# Substitutions in a minibinder for a retrotransposon Pol polyprotein

An exposed phenylalanine stands at the centre of the site studied here. It lies on a strand with valines and a leucine nearby, so the middle of the surface is nonpolar. A lysine, a histidine and acidic residues surround it. The target is the Retrovirus-related Pol polyprotein from transposon TNT 1-94 of *Cajanus cajan*, and the sequence shown may be one domain of it.

Target sequence: MKAHLKPLLLTLMIKGHKVNKVLVNGGVVINILPRTMLKRFGKILVDLKPHNILISDYAGKSSQPEGMILLDVEKGTVKRTTMFIVTPSKANFNVLLGREWIHGVGAVSSNVHQKIFFCNDDEGLEVLDADQKEYEVGMYFADQ

The binder is a 69-residue minibinder whose helices 2 and 3 face the target.

Starting binder sequence: PESLREQGLRVARRALRPAEEAGDEDAIAVAYFLQYLAEQLDLERDEDERRRKKRFIRAMIRWLEERLQ

Structure prediction before any mutation:
Amino acid sequence: MKAHLKPLLLTLMIKGHKVNKVLVNGGVVINILPRTMLKRFGKILVDLKPHNILISDYAGKSSQPEGMILLDVEKGTVKRTTMFIVTPSKANFNVLLGREWIHGVGAVSSNVHQKIFFCNDDEGLEVLDADQKEYEVGMYFADQ
Amino acid sequence: PESLREQGLRVARRALRPAEEAGDEDAIAVAYFLQYLAEQLDLERDEDERRRKKRFIRAMIRWLEERLQ
């Protein structure tokens, strides 16, 4: 039983599309876009640029990425053109936002309180809720 | 003169009861997180992370003071 694990999931805008199941994970350096999400943004594999950085997947294993892409990400008042490493791996999330995005937008997150905080350039604070936890509902999904 | 750590702890502690009485979930969360950041500030050895924590502590202090006037 994983009753004390509560992932931080957001719904936000990416390239003008509303995207749910966006996992915010400060344990990962890079942002990850599963390949299956490319078509959602009208993109295909030939649109990707080569990358030259080694990555570890969220399970600690090296993965073979397919390339990188820049997409505009918006949440609340924050907007940032964000680099994603595209992977062929199947995932239980639509997008992963790692430390590259978290620090890039000046955010911190609280899994305990299920919130994300932004500190903008003038030290203003924006406080936003994470989505309803699929984890509690997802115990049902995990049976599927 | 009150350090940023001391200011953060004082503001967080003063904010919790009014936030709880108002049912203000955002203020409760900010107060608890401000307390954690203030407590960890002297333990942070990375200069960039310490600067980042200070920015958040100042932002959360201001936010709470404006919210719970």
């Amino acid at each position: 039983m994983k009753a004390h694990l509560k992932p931080l999931l957001l719904t936000l805008m990416i390239k003008g599309h509303k995207v749910n199941k966006v996992l915010v994970n400060g344990g990962v350096v890079i942002n990850i876009l599963p390949r299956t999400m490319l078509k959602r943004f009208g993109k295909i594999l030939v649109d990707l640029k080569p990358h030259n950085i080694l990555i570890s997947d969220y399970a600690g294993k090296s993965s073979q990425p397919e390339g990188m892409i820049l997409l505009d990400v918006e949440k609340g008042t924050v907007k940032r053109t964000t680099m994603f490493i595209v992977t062929p791996s199947k995932a239980n999330f639509n997008v992963l936002l790692g430390r590259e995005w978290i620090h890039g937008v000046g955010a911190v997150s609280s899994n305990v309180h299920q919130k994300i905080f932004f500190c903008n350039d003038d030290e203003g604070l924006e406080v936003l809720d994470a989505d309803q936890k699929e984890y509690e509902v997802g115990m049902y999904f995990a049976d599927q | 003169p009150e350090s940023l750590r001391e200011q953060g702890l004082r503001v967080a502690r003063r904010a919790l009861r009014p936030a709880e009485e108002a049912g203000d979930e955002d203020a409760i969360a900010v107060a608890y997180f401000l307390q954690y950041l203030a407590e960890q500030l002297d333990l942070e050895r990375d200069e960039d992370e310490r600067r980042r924590k200070k920015r958040f502590i100042r932002a959360m202090i201001r936010w709470l003071e404006e919210r719970l006037q």

The central phenylalanine is the target's Phe117, flanked by Val108, Leu125 and Val127. Lys115 and His113 lie to one side, Glu123 to another. Every structure and outcome below was computed, not measured: these are plausible predictions that no experiment has checked. Each round altered the incumbent, the best design up to that point.

## Round 1: V30A + A59Y

Val30, on binder helix 2, packed against target Phe117, Leu125 and Val127. Ala59, on helix 3, touched Glu123 and Leu125. The V30A + A59Y variant was predicted to bind the target far less avidly than the incumbent, which was kept. The model settled on no reliable placement for either new side chain. One likely factor is that alanine offers less nonpolar surface than valine to Phe117 and Leu125.

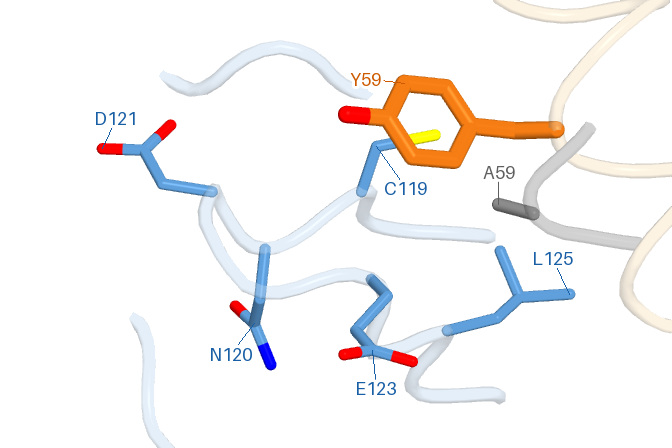
Close-up of A59Y, with the old side chain in gray, the new one in orange and target residues Cys119, Asn120, Asp121, Glu123 and Leu125 in blue. The close-ups each come from a single predicted structure, whose polar contacts are dashed; the text follows the consensus of the predictions, so the two can differ.

## Round 2: V30M + F33L + F56K

Val30 was as before. Phe33, also on helix 2, lay against Val108, Ser110 and Phe117, while Phe56 on helix 3 covered a broad patch from Gly106 to Cys119 and reached Leu125. With V30M + F33L + F56K introduced, the predicted affinity of the binder for the target fell sharply, and the incumbent stayed. No dependable pose emerged. Lysine probably suited position 56 poorly, since it set a charge against a largely nonpolar patch.

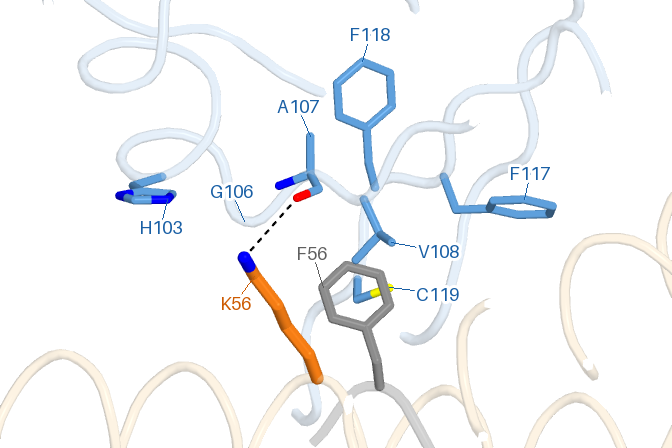
Close-up of F56K, with target residues His103, Gly106, Ala107, Val108, Phe117, Phe118 and Cys119.

## Round 3: E25L + D26F + F56M

Glu25, on helix 2, only grazed target Lys115. Its neighbour Asp26 formed a salt bridge with Lys115 and packed on Val127, but also sat near the like-charged Asp129. Phe56 still covered its broad patch. The binder bearing E25L + D26F + F56M was predicted to underperform the incumbent by a wide margin, and was set aside. Without a trustworthy pose, the contacts could not show which substitution did the harm.

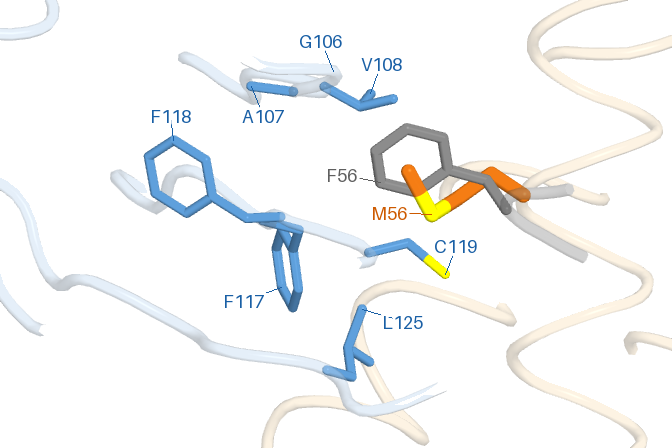
Close-up of F56M, with target residues Gly106, Ala107, Val108, Phe117, Phe118, Cys119 and Leu125.

## Round 4: D26S + A59D

Asp26 held its salt bridge with Lys115, and Ala59 rested on Glu123 and Leu125. If D26S + A59D were tested, it would be expected to come out far behind the incumbent, which was retained. Once more the modelled interface was not well defined. A likely problem was Asp59, which brought a negative charge towards the target's own Glu123.

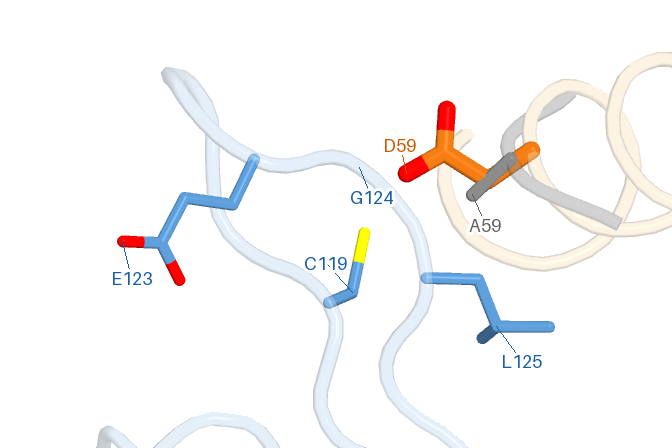
Close-up of A59D, with target residues Cys119, Glu123, Gly124 and Leu125.

## Round 5: E49Q + F56L

Glu49, on helix 3, made only slight contact with target His103, and Phe56 kept its wide nonpolar footprint. On this prediction, E49Q + F56L would make binding weaker, so the incumbent remained. Gln49 still merely brushed His103. Leu56 kept Val108, Phe118 and Cys119 but lost Gly106, Ala107, Phe117 and Leu125. Elsewhere, binder Arg55 replaced Arg58 as the salt-bridge partner of Glu123, and Leu37 reached Val108. With contacts both lost and gained, the cause stayed unclear.

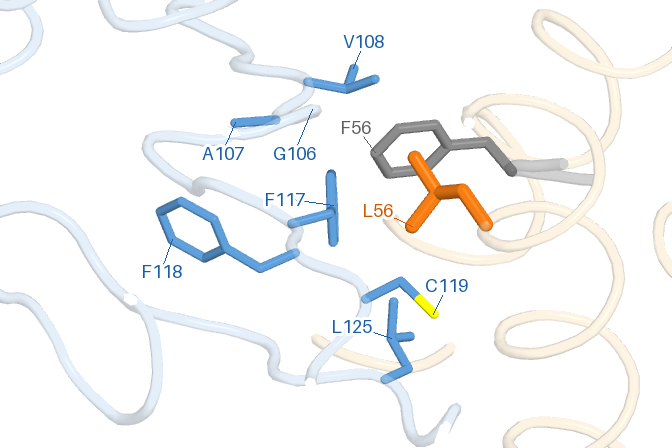
Close-up of F56L, with target residues Gly106, Ala107, Val108, Phe117, Phe118, Cys119 and Leu125.

## Round 6: D26Q + Y32E

Asp26 paired with Lys115 while lying close to Asp129. Tyr32, further along helix 2, packed on target His113. It was through D26Q + Y32E that the binder was modified, and its predicted affinity for the target rose; this design became the incumbent. Gln26 hydrogen-bonded to the backbone of Val127 and to Asp129, and Glu32 hydrogen-bonded to His113. Neutral glutamine probably eased the repulsion from Asp129 while remaining polar, though the round did not separate the two substitutions.

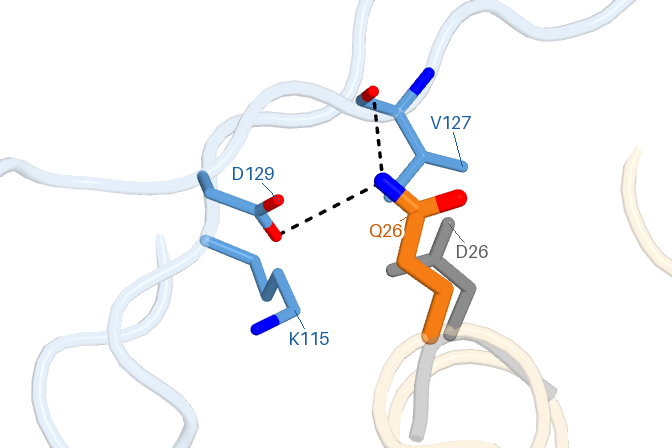
Close-up of D26Q, with target residues Lys115, Val127 and Asp129.

## Round 7: F33M + F56V + A59M

Phe33 packed on Val108, Ser110 and Phe117. Phe56 still spread over the strands from Ala107 to Leu125, and Ala59 touched only Leu125. The F33M + F56V + A59M variant was predicted to bind the target more avidly than the incumbent, and replaced it. Met33 packed on Ser110, His113 and Phe117, and Val56 kept just Val108 and Cys119. Met59 met Cys119, Asn120, Asp121 and Gly124, while Arg52 gained a hydrogen bond to His103. Contact was redistributed, and no single substitution could be credited.

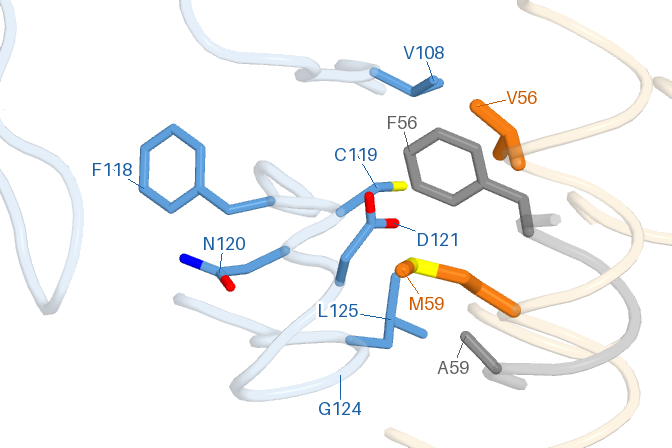
Close-up of F56V and A59M, with target residues Val108, Phe118, Cys119, Asn120, Asp121, Gly124 and Leu125.

## Round 8: Q26D + A29I + V30A

Gln26 hydrogen-bonded to the backbone of Val127. Ala29, on the same helix, packed on His113, Lys115 and Phe117, and Val30 on Phe117 and Leu125. With Q26D + A29I + V30A introduced, the predicted affinity of the binder fell steeply, and the incumbent stood. The model found no convincing arrangement. Asp26 probably restored an unfavourable negative charge near Asp129.

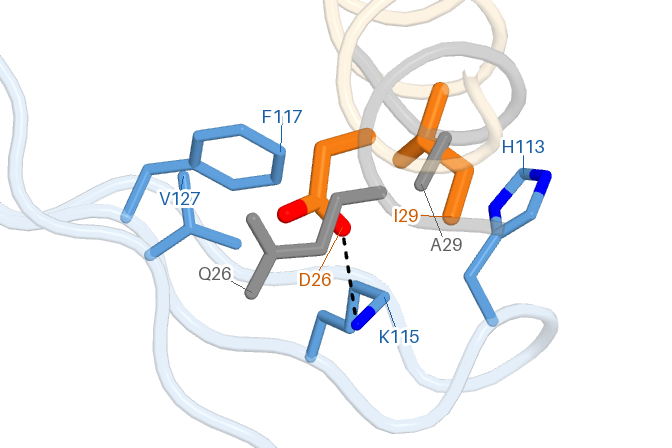
Close-up of A29I and Q26D, with target residues His113, Lys115, Phe117 and Val127.

## Round 9: E25D + R52N + R55P

Glu25 skimmed Lys115. On helix 3, Arg52 hydrogen-bonded to His103 and to the backbone of Ala107, and Arg55 formed a salt bridge with Asp121. The binder bearing E25D + R52N + R55P was predicted to underperform the incumbent, which was kept. Asn52 had only a faint contact with His103, and Pro55 had no lasting one. The lost polar and charged contacts of the two arginines offer a likely reason.

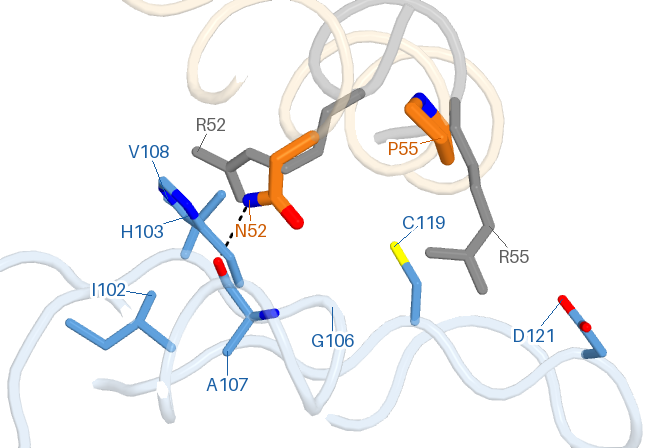
Close-up of R52N and R55P, with target residues Ile102, His103, Gly106, Ala107, Val108, Cys119 and Asp121.

## Round 10: E32K + R55L

Glu32 hydrogen-bonded to His113, and Arg55 held its salt bridge with Asp121. If E32K + R55L were tested, it would be expected to come out far behind the incumbent, which was not replaced. The predicted pose could not be relied on. Uncharged leucine cannot form a salt bridge with Asp121, which may have contributed.

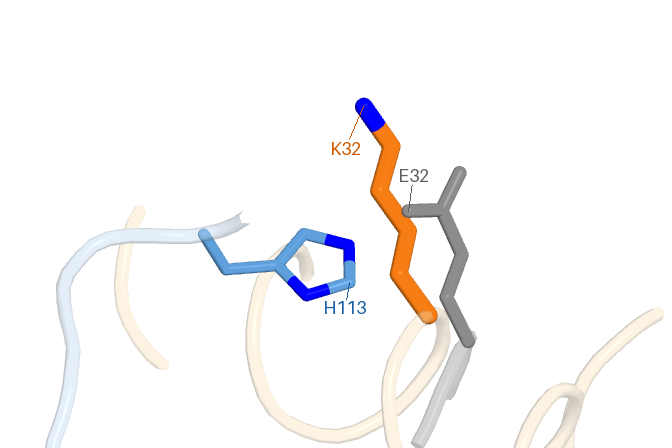
Close-up of E32K, with target residue His113.

## Round 11: R55F + W63L

Arg55 was paired with Asp121, and Trp63, towards the end of helix 3, packed on Leu125 and Val127. On this prediction, R55F + W63L would make binding much weaker, and the incumbent was retained. Phe55 lay against Cys119, Asn120 and Asp121, whereas Leu63 kept only Leu125. Phenylalanine gained packing but gave up the charge that had matched Asp121, a probable part of the cost.

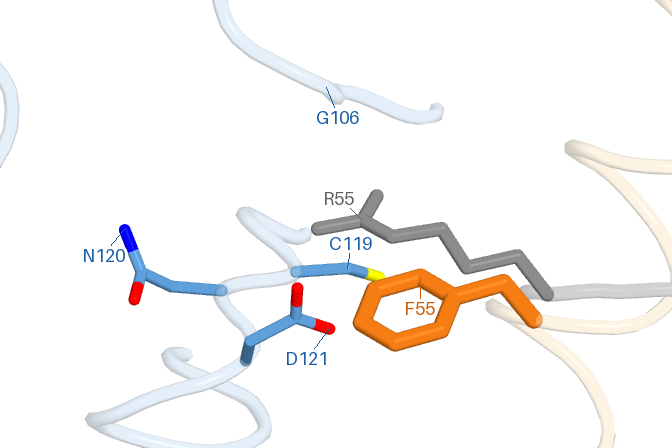
Close-up of R55F, with target residues Gly106, Cys119, Asn120 and Asp121.

## Round 12: E25D + Q26F

Glu25 barely met Lys115, and Gln26 hydrogen-bonded to the backbone of Val127 as well as packing on it. It was through E25D + Q26F that the binder was modified, and its predicted affinity for the target dropped heavily; the incumbent held its place. Asp25 lost its slight contact. Phe26 packed on Leu125, Glu126 and Val127, but the binder shifted on the surface and Glu32 lost its hydrogen bond to His113. Phenylalanine's side chain cannot replace glutamine's hydrogen bond, a plausible contributor.

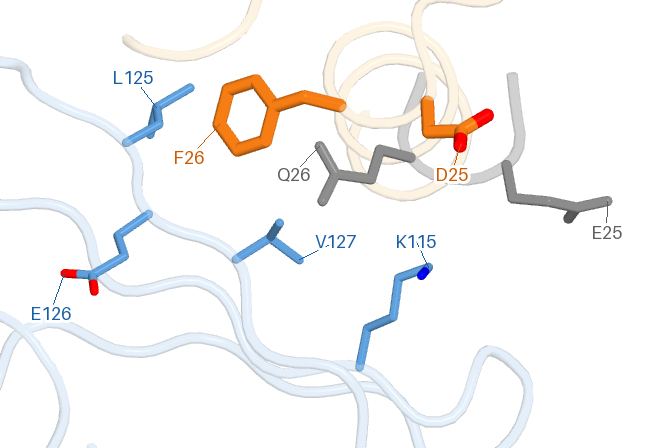
Close-up of Q26F and E25D, with target residues Lys115, Leu125, Glu126 and Val127.

## Round 13: A29T + V56L + R62L

Ala29 packed on His113, Lys115 and Phe117, Val56 on Val108 and Cys119, and Arg62, on helix 3, had no steady contact. The A29T + V56L + R62L variant was predicted to bind the target far less avidly than the incumbent, which remained. Thr29 kept all three contacts, Leu56 added Phe118, and Leu62 touched nothing consistently. Val30 lost Phe117 and Gln26 lost Val127, but these changes do not clearly explain so large a drop.

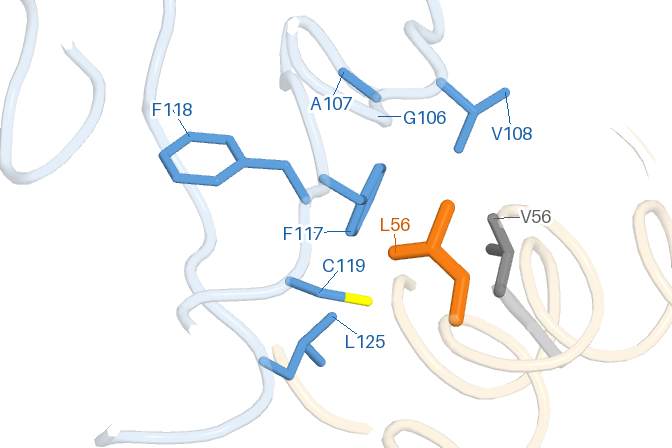
Close-up of V56L, with target residues Gly106, Ala107, Val108, Phe117, Phe118, Cys119 and Leu125.

## Round 14: A29Y + R52Y + R55E

Ala29 packed on its three neighbours, Arg52 hydrogen-bonded to His103 and the backbone of Ala107, and Arg55 paired with Asp121. With A29Y + R52Y + R55E introduced, the predicted affinity of the binder fell by a large margin, leaving the incumbent in place. No firm pose was obtained. Glu55 probably faced repulsion from Asp121, since both are negatively charged.

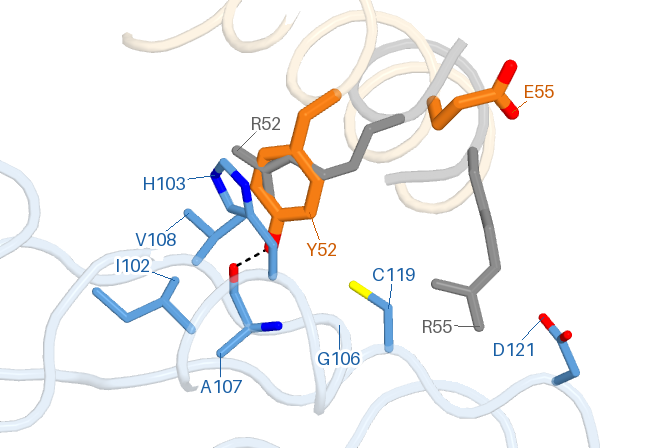
Close-up of R52Y and R55E, with target residues Ile102, His103, Gly106, Ala107, Val108, Cys119 and Asp121.

## Round 15: E20I + E49D + M59A

Glu20, on helix 1, had no steady contact with the target. Glu49 hydrogen-bonded to His103, and Met59 packed on Cys119, Asn120, Asp121 and Gly124. The binder bearing E20I + E49D + M59A was predicted to outperform the incumbent, and took its place. Ile20 still made no contact, Asp49 only grazed His103, and Ala59 packed on Cys119 and Leu125. Glu25 gained a salt bridge with Lys115, an attraction of opposite charges that may have helped, though the source of the gain was not isolated.

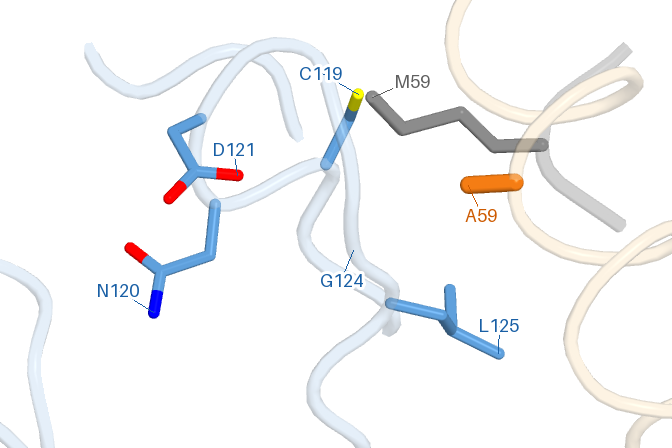
Close-up of M59A, with target residues Cys119, Asn120, Asp121, Gly124 and Leu125.

## Round 16: A29S + V30P + R55M

Ala29 packed on His113 and Lys115, Val30 on Phe117 and Leu125, and Arg55 on Cys119. If A29S + V30P + R55M were tested, it would be expected to come out far behind the incumbent, which was kept. Ser29 and Met55 preserved the contacts of the residues they replaced, but Pro30 lost Phe117. The salt bridge between Glu25 and Lys115 also disappeared, a likely part of the loss.

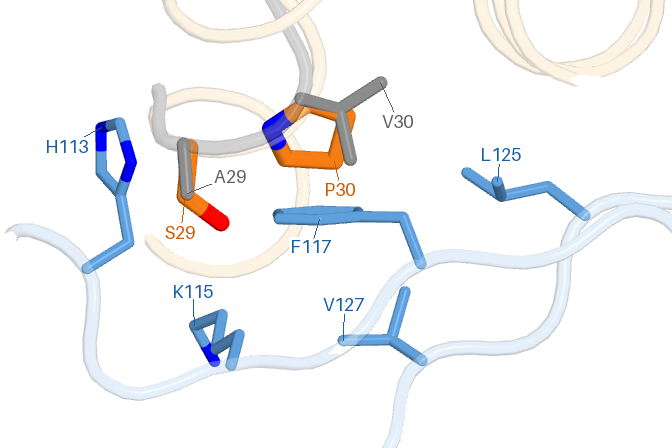
Close-up of A29S and V30P, with target residues His113, Lys115, Phe117, Leu125 and Val127.

## The overall best design

The best design was the one from round 15, predicted to bind far better than the start. It carried E20I, D26Q, Y32E, F33M, E49D and F56V, with position 59 back to its original alanine.

Final binder sequence: PESLREQGLRVARRALRPAIEAGDEQAIAVAEMLQYLAEQLDLERDEDDRRRKKRVIRAMIRWLEERLQ

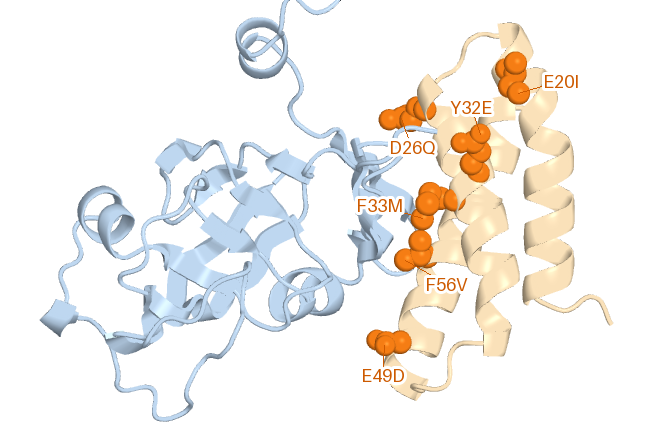
The whole final complex, with the target in pale blue, the binder in pale orange and the side chains that differ from the start as orange spheres.

## What this target wants from a binder

The predictions favor a compact nonpolar core facing Phe117, Leu125 and Val108. Valine at position 30 is the steadiest choice there: alanine, methionine and proline all appeared in weaker designs. Methionine at 33 and valine at 56 belong to the best design, while lysine, methionine and leucine at 56 came only with losses. Alanine at 59 serves well. Methionine was tolerated there, but tyrosine and aspartate accompanied large losses. Met60 and Trp63 complete the core by packing on Leu125.

Around the core, polar groups should match their neighbours. Glutamine at 26 is favored near Val127 and Asp129, glutamate at 25 can pair with Lys115, and glutamate at 32 can hydrogen-bond to His113. Arginine at 52 suits His103 and the backbone of Ala107. Arginine at 55 is also worth keeping, since all five replacements came in weaker designs. So did all four at Ala29, which is best left small and unchanged.

What to avoid is negative charge near Asp121, Glu123 or Asp129, and a charged side chain over the nonpolar strands. Because every round combined substitutions, these remain leanings for each position, not proven rules.